# Antibody Fv variants against a KTSC domain-containing protein

The target is a KTSC domain-containing protein from Bacteroidota.

Target sequence: MGNLFENKTLEISAEGVKIVVSEYTVNDQQVFRLLFSDGRLPLVITRISALSSNLWTSIPQGRQKEAELFGKEISKHLKT

Starting Fv, with each chain numbered sequentially: VH: EVQLVESGAEVKKPGSSVKVSCKASGGTLSNYTITWVRQAPGQGLEWVGGFISLLRIANYAQKFQGRVTITADESTSTAYMELTSLTSEDTAVYYCARALGYSSGWYDPWGQGTLVTVSS VL: DIQLTQSPSSLSASVGDRVTITCQASQDTYADLNWYQQKPGKAPNLLIYDDDKLQTGVPSRFRGSGSGTDFTFTISSLQPEDIATYYCQQFGPDSLTFGQGTRLEIK

Backbone model:
Amino acid sequence: MGNLFENKTLEISAEGVKIVVSEYTVNDQQVFRLLFSDGRLPLVITRISALSSNLWTSIPQGRQKEAELFGKEISKHLKT
Amino acid sequence: EVQLVESGAEVKKPGSSVKVSCKASGGTLSNYTITWVRQAPGQGLEWVGGFISLLRIANYAQKFQGRVTITADESTSTAYMELTSLTSEDTAVYYCARALGYSSGWYDPWGQGTLVTVSS
Amino acid sequence: DIQLTQSPSSLSASVGDRVTITCQASQDTYADLNWYQQKPGKAPNLLIYDDDKLQTGVPSRFRGSGSGTDFTFTISSLQPEDIATYYCQQFGPDSLTFGQGTRLEIK
């Protein structure tokens, strides 16, 4: 089974910032670590399946706006 | 409406351990982060650690590394915090709190608090 | 780790006054900032989330503002029931951080 990222990382752009995304699995949960070109602190996000929708959240929680924005961008590259 | 109900007050001797429970009623802990925050008498709020149910892992404030264990039992909707090697500096009210739903890094609701008194 | 420094640490004001409390983060982590009210003997209660949004049921006299490292909490017209300690809170990469608190009393 191949990873979503055929290379070991994925590069995306959002809001004028380049982001290097690495994929990991923790206890069967897919987790993404984001490194930013603008020097902001790394961000770790994951998808949470809600009863009626999928949501993105940061780990630990507290960077929700970024999780939603960048999770949407990452979703464009995920296998469904 | 979800409520978090904590276990009762405890009086402990130095060097012992305490385990505080936090039960969700009217809801569940699944897919939430549960955090533990303490407050010594007359002092501010201090983060102890939390449990990320989705990942089934805990994270701890560096100050408590090695002395604290945080777990959750999804079948009973109960989280636990165990603190070992107690000293008088651990006397505090211990709160649990749940991260709100699927959308935020804020905590609502909070438990009522558990007073832990450590004295000889 | 980040530090959140609130100012002032305590204040007294009269009913009807505008009250302003500030919270300064030691660095910009791009994390949302939240404000809690804690009345004596009670657990903290969320008032403001995501910098400036009111939690359901919170009176509109409470407001949050700011971004980056500088955040402000305002009570537009102080009421007697607002006697409490107020805390800002932000979640950093490895920790959850509270400000040291601001004790508000009524003259």
């Amino acid at each position: 089974m191949g990873n979503l990222f055929e290379n070991k990382t994925l590069e995306i752009s959002a809001e004028g910032v380049k982001i290097v995304v690495s994929e990991y699995t923790v206890n069967d949960q897919q987790v993404f670590r984001l490194l930013f070109s603008d020097g902001r602190l790394p961000l770790v996000i994951t998808r949470i399946s809600a009863l009626s929708s999928n949501l993105w959240t940061s780990i630990p929680q507290g960077r929700q706006k970024e999780a939603e924005l960048f999770g949407k961008e990452i979703s464009k590259h995920l296998k469904t | 409406e979800v409520q978090l109900v904590e276990s009762g007050a405890e009086v402990k001797k130095p060097g012992s351990s305490v385990k505080v429970s936090c039960k969700a009623s009217g809801g569940t802990l699944s897919n939430y982060t549960i955090t533990w925050v303490r407050q010594a008498p007359g002092q501010g709020l201090e983060w102890v650690g939390g449990f990320i149910s989705l990942l089934r892992i805990a994270n701890y404030a560096q100050k408590f590394q090695g002395r604290v264990t945080i777990t959750a039992d999804e079948s009973t909707s109960t989280a636990y915090m165990e603190l070992t090697s107690l000293t008088s500096e651990d006397t505090a009210v211990y709160y649990c709190a749940r991260a709100l739903g699927y959308s935020s890094g804020w905590y609502d609701p909070w438990g009522q608090g558990t007073l832990v008194t450590v004295s000889s | 780790d980040i530090q959140l420094t609130q100012s002032p640490s305590s204040l007294s004001a009269s009913v009807g006054d505008r009250v302003t409390i500030t919270c300064q983060a030691s660095q910009d982590t791009y994390a949302d900032l939240n404000w809690y009210q804690q009345k004596p003997g009670k657990a903290p209660n969320l008032l403001i989330y995501d910098d400036d949004k009111l939690q359901t049921g919170v009176p509109s006299r409470f407001r949050g503002s700011g971004s980056g490292t500088d955040f402000t909490f305002t009570i537009s017209s102080l009421q007697p029931e607002d006697i409490a300690t107020y805390y800002c809170q932000q979640f950093g990469p490895d920790s959850l951080t509270f400000g040291q608190g601001t004790r508000l009393e009524i003259k």

Every structure and outcome here is a computed prediction, with nothing measured in a laboratory.

## VH p.Gly105Glu and VL p.Ala31Asn

Together, these substitutions leave computed binding about unchanged. In CDR-H3, VH Gly105 only grazes target Gln61 and Gly62, and the glutamate finds no lasting partner. In CDR-L1, VL Asn31 packs against target Arg63, which alanine merely brushes.

VL Asp32 gains contacts with target Gly62 and Gln64, while VH Arg56 loses its hydrogen bond to target Asn27 and VL Phe91 its packing on target Pro60. Gains and losses may cancel. The starting Fv remains the working design.

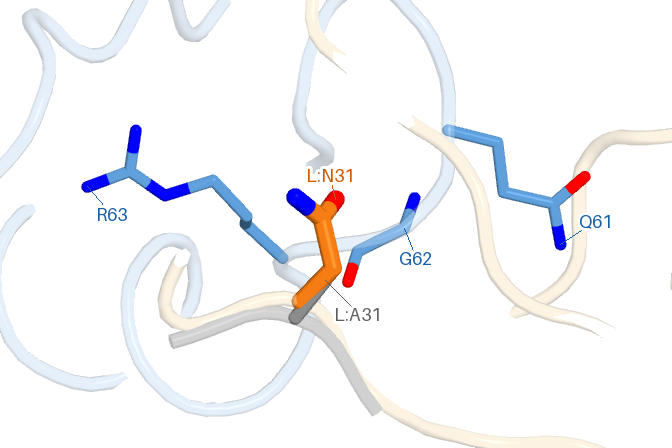
VL p.Ala31Asn near target Gln61, Gly62 and Arg63, with the old side chain gray, the new one orange and target residues blue. Dashes in these pictures mark polar contacts in a single prediction; some don't hold up in repeat predictions, and the text doesn't count them.

## VH p.Ser104Ala and VL p.Asp32Arg

This pair is predicted to impair binding and is set aside. VH Ser104, in CDR-H3, has only marginal contact with target Gln61 and Gln64. VL Asp32, in CDR-L1, forms a salt bridge with target Lys65 and a backbone-to-backbone hydrogen bond with target Gly62. The variant cannot be placed reliably. Arginine facing lysine is a plausible cause, although the serine substitution may contribute.

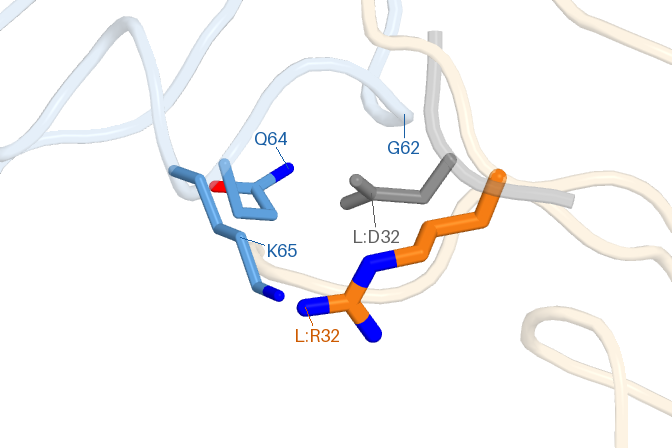
VL p.Asp32Arg with target Gly62, Gln64 and Lys65.

## VL p.Thr29Asn

This CDR-L1 substitution is predicted to be harmless but brings no advantage. Threonine lies at the fringe of target Arg63 and Glu66, whereas asparagine packs against target Leu41. A polar amide may gain little from meeting a hydrocarbon side chain. The working design keeps threonine.

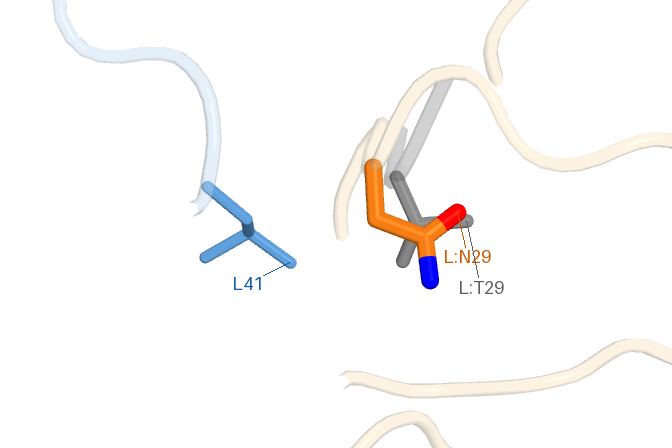
VL p.Thr29Asn beside target Leu41.

## VH p.Arg56His and VL p.Asp32Thr

Computed binding goes down, and neither substitution is kept. VH Arg56, in CDR-H2, packs against target Asn27 and hydrogen-bonds to its backbone, which the shorter histidine might not reach. Threonine at VL 32 removes the charge that pairs with target Lys65. Either loss could matter, and the modelled arrangement is too uncertain to distinguish them.

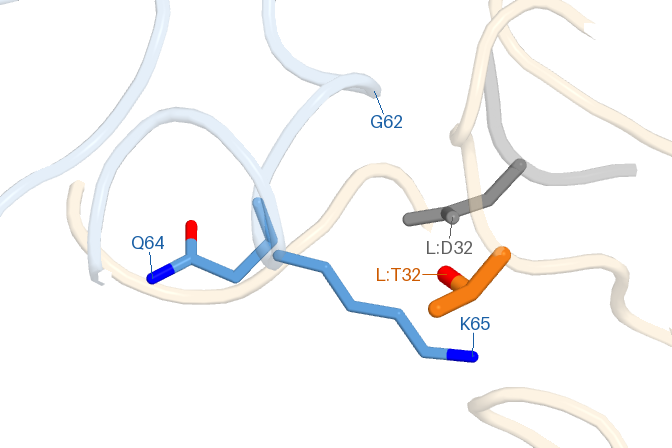
VL p.Asp32Thr with target Gly62, Gln64 and Lys65.

## VH p.Ser103Ile

Computed binding holds roughly steady. The CDR-H3 serine skims target Gln64, while isoleucine packs against target Leu55, and the backbone of VL Thr29 gains a hydrogen bond to target Arg63. The contacts look favorable and do not explain the lack of benefit. The substitution is not adopted.

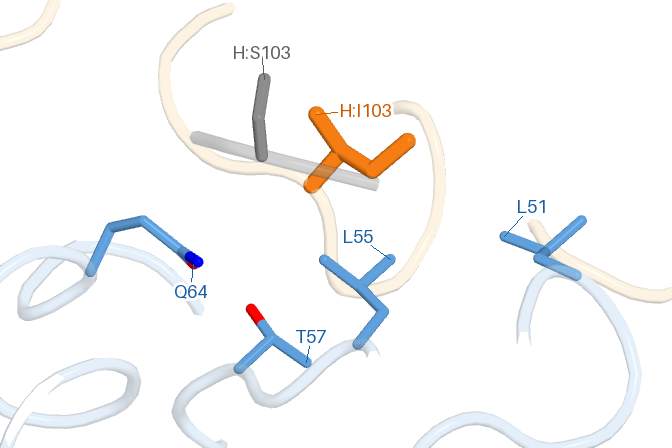
VH p.Ser103Ile among target Leu51, Leu55, Thr57 and Gln64.

## VH p.Gly101Ser

This CDR-H3 substitution is predicted to stabilize the complex. Glycine makes only slight contact with target Gln61, whereas serine forms a hydrogen bond through its backbone to target Thr57. VH Thr33 also gains a hydrogen bond to target Gln61, and the VL Thr29 backbone gains one to target Arg63.

Serine permits fewer backbone conformations than glycine, so it may settle the loop in a useful shape. The variant becomes the working design.

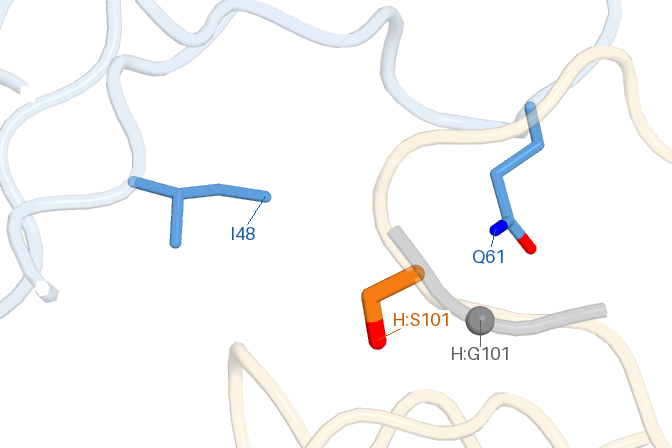
VH p.Gly101Ser near target Ile48 and Gln61, with the old binder superimposed on the new pose.

## VH p.Leu55Lys and VL p.Lys53Gln

The combination is predicted to destabilize the complex severely and is discarded. VH Leu55, in CDR-H2, packs against target Val26, Gln29 and Ile59, and its backbone hydrogen-bonds to target Asn27. VL Lys53, in CDR-L2, lies near the like charge of target Lys65.

No dependable pose emerges. Glutamine should relieve that repulsion, so suspicion falls on placing lysine against a largely nonpolar patch, though the two effects are not separated.

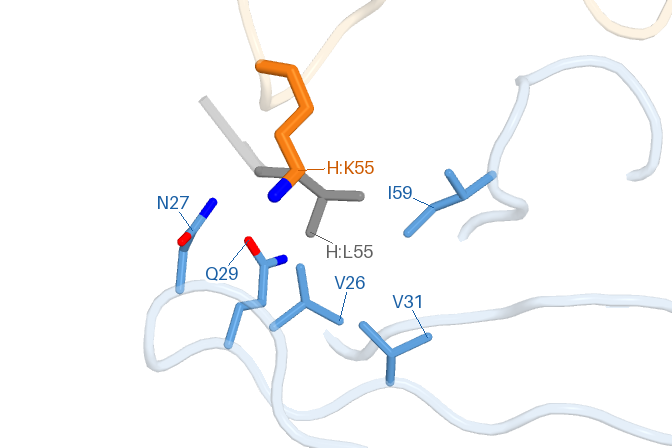
VH p.Leu55Lys with target Val26, Asn27, Gln29, Val31 and Ile59.

## VL p.Asp32Glu and VL p.Pro93Phe

Computed binding goes up sharply, and both substitutions enter the working design. VL Glu32 retains the backbone hydrogen bond to target Gly62. In place of the aspartate's salt bridge, it packs against target Gln64 and Lys65 and hydrogen-bonds to their backbones. The extra methylene probably lets the carboxylate reach these groups at the start of a target helix, a favorable place for negative charge.

In CDR-L3, VL Pro93 packs against target Leu41 alone, while phenylalanine also covers target Pro42, plausibly burying more nonpolar surface. VL Phe91 loses its packing on target Gln61. The gain belongs to the pair, since neither substitution is tested alone.

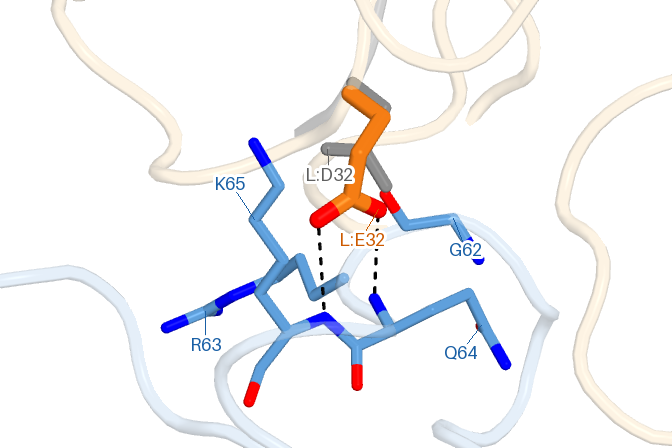
VL p.Asp32Glu alongside target Gly62, Arg63, Gln64 and Lys65.

## VH p.Ser104Arg and VL p.Thr29Asn

These substitutions are predicted to be very harmful and are not retained. VH Arg104, like serine, hardly engages target Gln61 and Gln64, and VL Asn29 preserves the backbone hydrogen bond to target Arg63. VH Tyr102 even gains backbone hydrogen bonds to target Thr57 and Gln64, and VL Phe91 again packs on target Gln61.

The contacts do not account for the decline. Asparagine was tolerated in the starting Fv, which makes arginine the likelier cause.

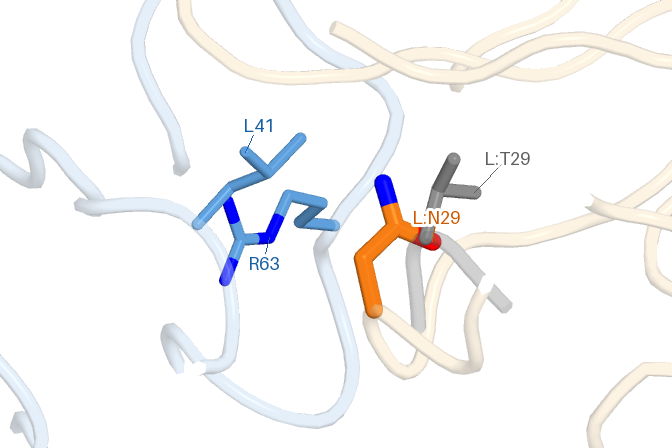
VL p.Thr29Asn near target Leu41 and Arg63.

## VH p.Thr33Asp and VH p.Ser104Arg

Computed binding goes down steeply, leaving the working design as it is. In CDR-H1, aspartate loses the hydrogen bond that VH Thr33 makes to target Gln61. VH Arg104 now packs against target Gln64, and VH Ile57 against target Val26. The lost bond may contribute, but this variant also shares its arginine with the preceding one.

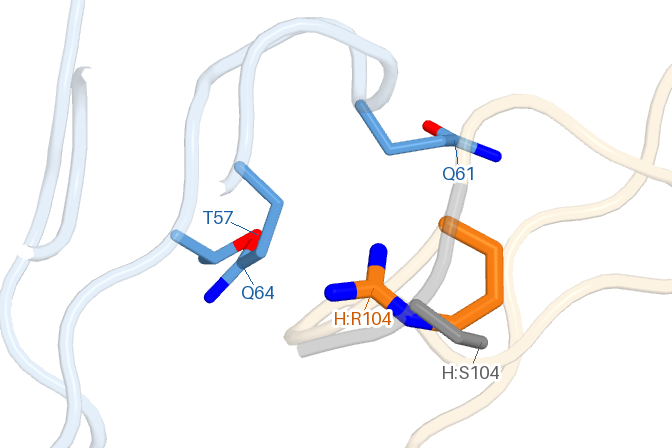
VH p.Ser104Arg with target Thr57, Gln61 and Gln64.

## VL p.Gly92Tyr

This CDR-L3 substitution is predicted to impair binding greatly, and glycine stays. VL Gly92 makes only glancing contact with target Leu41 and Arg63, yet with tyrosine the complex has no reliable geometry. The ring may not fit there, or the loop may need a conformation that glycine adopts most easily. Sparse contact need not mean spare room.

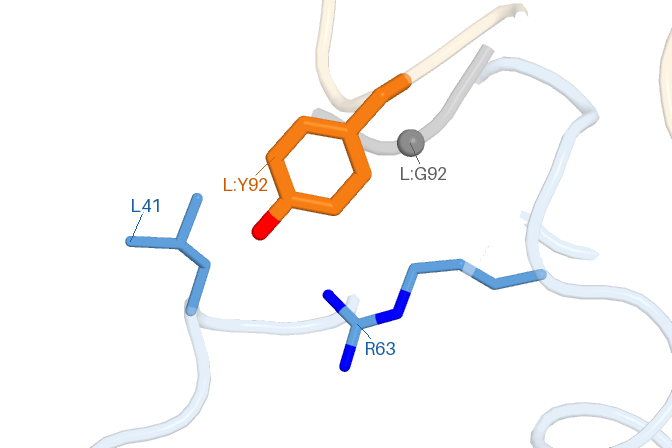
VL p.Gly92Tyr beside target Leu41 and Arg63.

## VL p.Tyr30Asp

A large destabilization of the complex is predicted, and the variant is dropped. VL Tyr30, in CDR-L1, packs against target Arg40 and Glu66, whose long side chains offer surface for an aromatic ring. The aspartate variant has no well-defined pose. Although it could in principle pair with the arginine, aspartate gives up the ring and may be repelled by the glutamate.

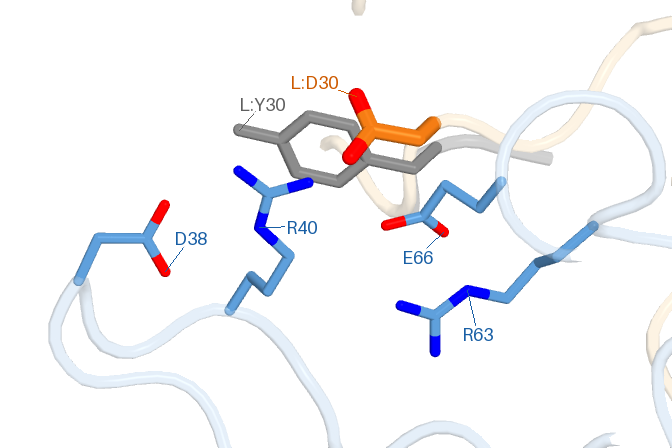
VL p.Tyr30Asp superimposed on the earlier design's pose, with target Asp38, Arg40, Arg63 and Glu66.

## VH p.Ser104Arg

On its own, this substitution is predicted to be strongly harmful, so serine is retained. The light contact with target Gln61 and Gln64 gives way to no persistent contact, and VH Leu55 loses packing on target Val31.

Arginine is thus sufficient for a large predicted loss and could account for both earlier pairs containing it. The contacts reveal little of the mechanism, but its bulk or charge may disturb how CDR-H3 sits.

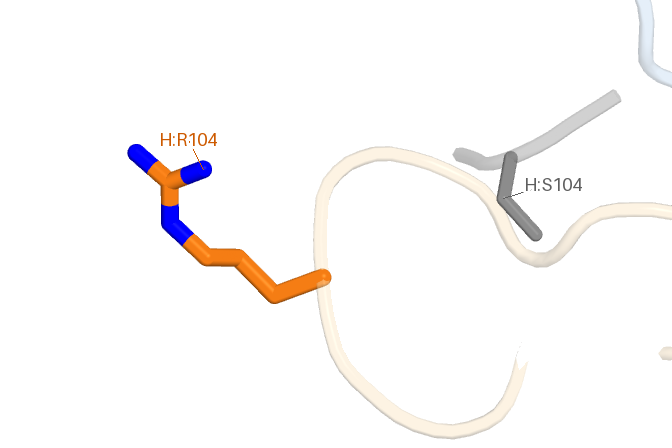
VH p.Ser104Arg, with the old binder superimposed on the new pose and no target residue near enough to draw.

## VH p.Arg56Lys and VL p.Thr29Asn

Computed binding goes down with this pair, which is not carried forward. VH Arg56 hydrogen-bonds to the backbone of target Asn27, whereas lysine here only brushes that residue. VL Asn29 keeps its backbone hydrogen bond to target Arg63 and adds packing on target Leu41 and Arg63. Weaker contact with Asn27 may matter, but neither substitution can be singled out.

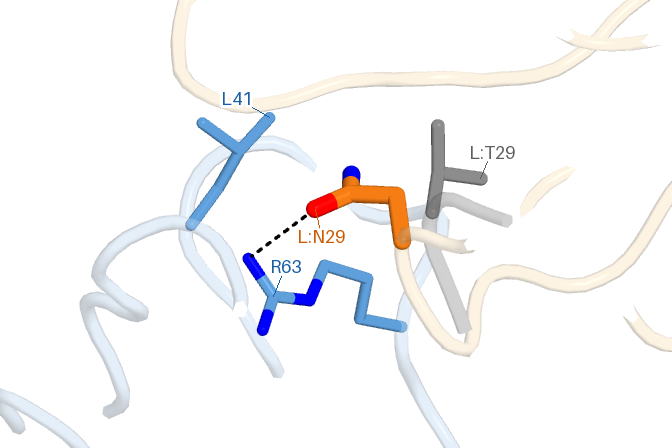
VL p.Thr29Asn with target Leu41 and Arg63.

## VH p.Ile57Val and VL p.Phe91Met

The pair is predicted to impair binding substantially and is rejected. In CDR-H2, valine at VH 57 is as peripheral to target Val26 and Asn27 as isoleucine. In CDR-L3, VL Phe91 packs on target Pro60, while methionine reaches target Gly62 and Arg63 as well. The VH Ser103 backbone gains a hydrogen bond to target Thr57.

These added contacts leave the loss unexplained. A rigid aromatic ring may suit the proline better than a flexible chain, though the valine could also be responsible.

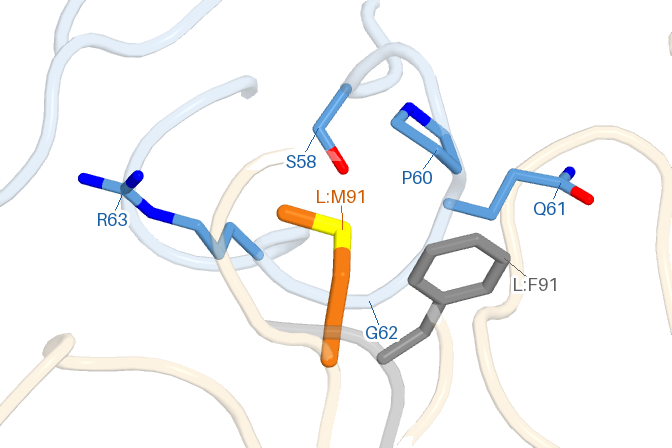
VL p.Phe91Met near target Ser58, Pro60, Gln61, Gly62 and Arg63.

## VH p.Leu55Asp and VH p.Arg56Tyr

These neighboring CDR-H2 substitutions are predicted to destabilize the complex greatly, and neither is kept. VH Leu55 packs against target Val26, Gln29, Val31 and Ile59, and both original residues hydrogen-bond to target Asn27. The variant cannot be positioned with confidence.

Both charges have now accompanied large predicted losses at VH 55, which suggests a need for hydrophobic packing. Each came with a second substitution, so this remains an inference.

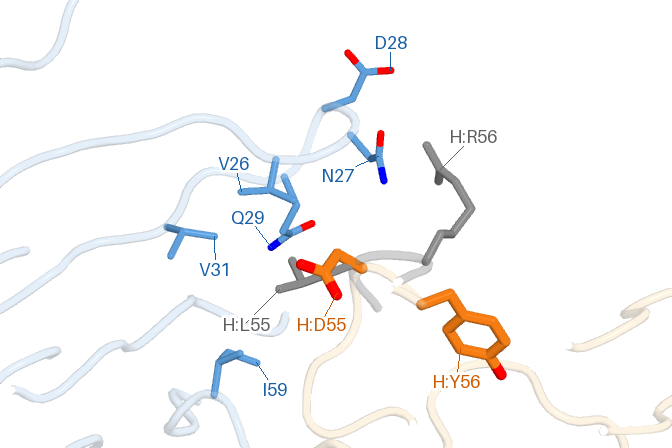
VH p.Leu55Asp and p.Arg56Tyr superimposed on the earlier design's pose, with target Val26, Asn27, Asp28, Gln29, Val31 and Ile59.

## VH p.Arg56Lys and VH p.Trp106Phe

This combination is predicted to improve binding and becomes the working design. VH Arg56 bonds to the backbone of target Asn27, whereas VH Lys56 uses its own backbone to bond to that residue. At VH 106, in CDR-H3, neither aromatic residue has sustained target contact.

Because lysine also appears in an unfavorable pair, it cannot be assumed helpful by itself. Phenylalanine may act indirectly through loop packing, but the contacts do not establish this.

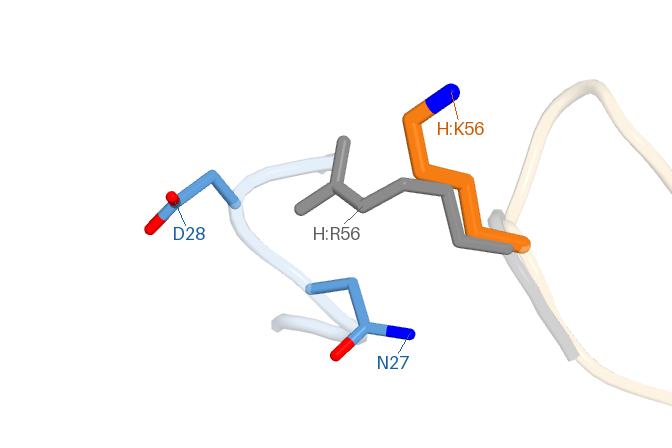
VH p.Arg56Lys near target Asn27 and Asp28.

## The final design and what the target favors

The best design overall carries VH p.Arg56Lys, p.Gly101Ser and p.Trp106Phe with VL p.Asp32Glu and p.Pro93Phe. Its computed binding is far above that of the starting Fv, and its interface is modelled with confidence.

Final sequence: VH: EVQLVESGAEVKKPGSSVKVSCKASGGTLSNYTITWVRQAPGQGLEWVGGFISLLKIANYAQKFQGRVTITADESTSTAYMELTSLTSEDTAVYYCARALSYSSGFYDPWGQGTLVTVSS VL: DIQLTQSPSSLSASVGDRVTITCQASQDTYAELNWYQQKPGKAPNLLIYDDDKLQTGVPSRFRGSGSGTDFTFTISSLQPEDIATYYCQQFGFDSLTFGQGTRLEIK

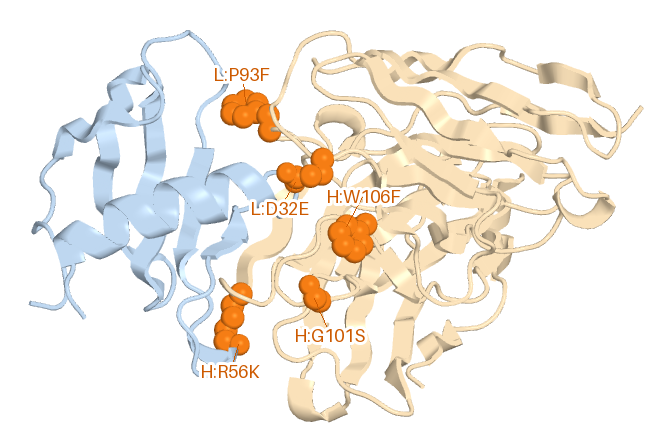
The final complex, with the target pale blue, the binder pale orange and side chains that differ from the start as orange spheres.

The predictions favor hydrophobic and aromatic side chains across much of this interface. VH Leu55 covers target Val26, Val31 and Ile59, supported by VH Ile52 on target Ile59 and Pro60, while VH Leu54 and Tyr102 meet target Ile48. VL Tyr30 lies against target Arg40 and Glu66, VL Phe91 against target Pro60, and VL Phe93 against target Leu41 and Pro42.

Around target Gln64 and Lys65, they favor acidic residues: glutamate at VL 32 to reach the backbone, and VL Asp51 for a salt bridge with the lysine. Hydrogen bonds link VH Thr33 to target Gln61, the backbones of VH Leu55 and Lys56 to target Asn27, and those of VL Thr29 and Gly92 to target Arg63. Small residues suit VH 101 and 104, both serine, and VL 92, a glycine.

The clearest things to avoid, each predicted to be harmful alone, are arginine at VH 104, tyrosine at VL 92 and aspartate at VL 30. Paired substitutions also argue, less firmly, against charge at VH 55 and against removing the acid at VL 32. Additional contacts do not by themselves signal better predicted binding.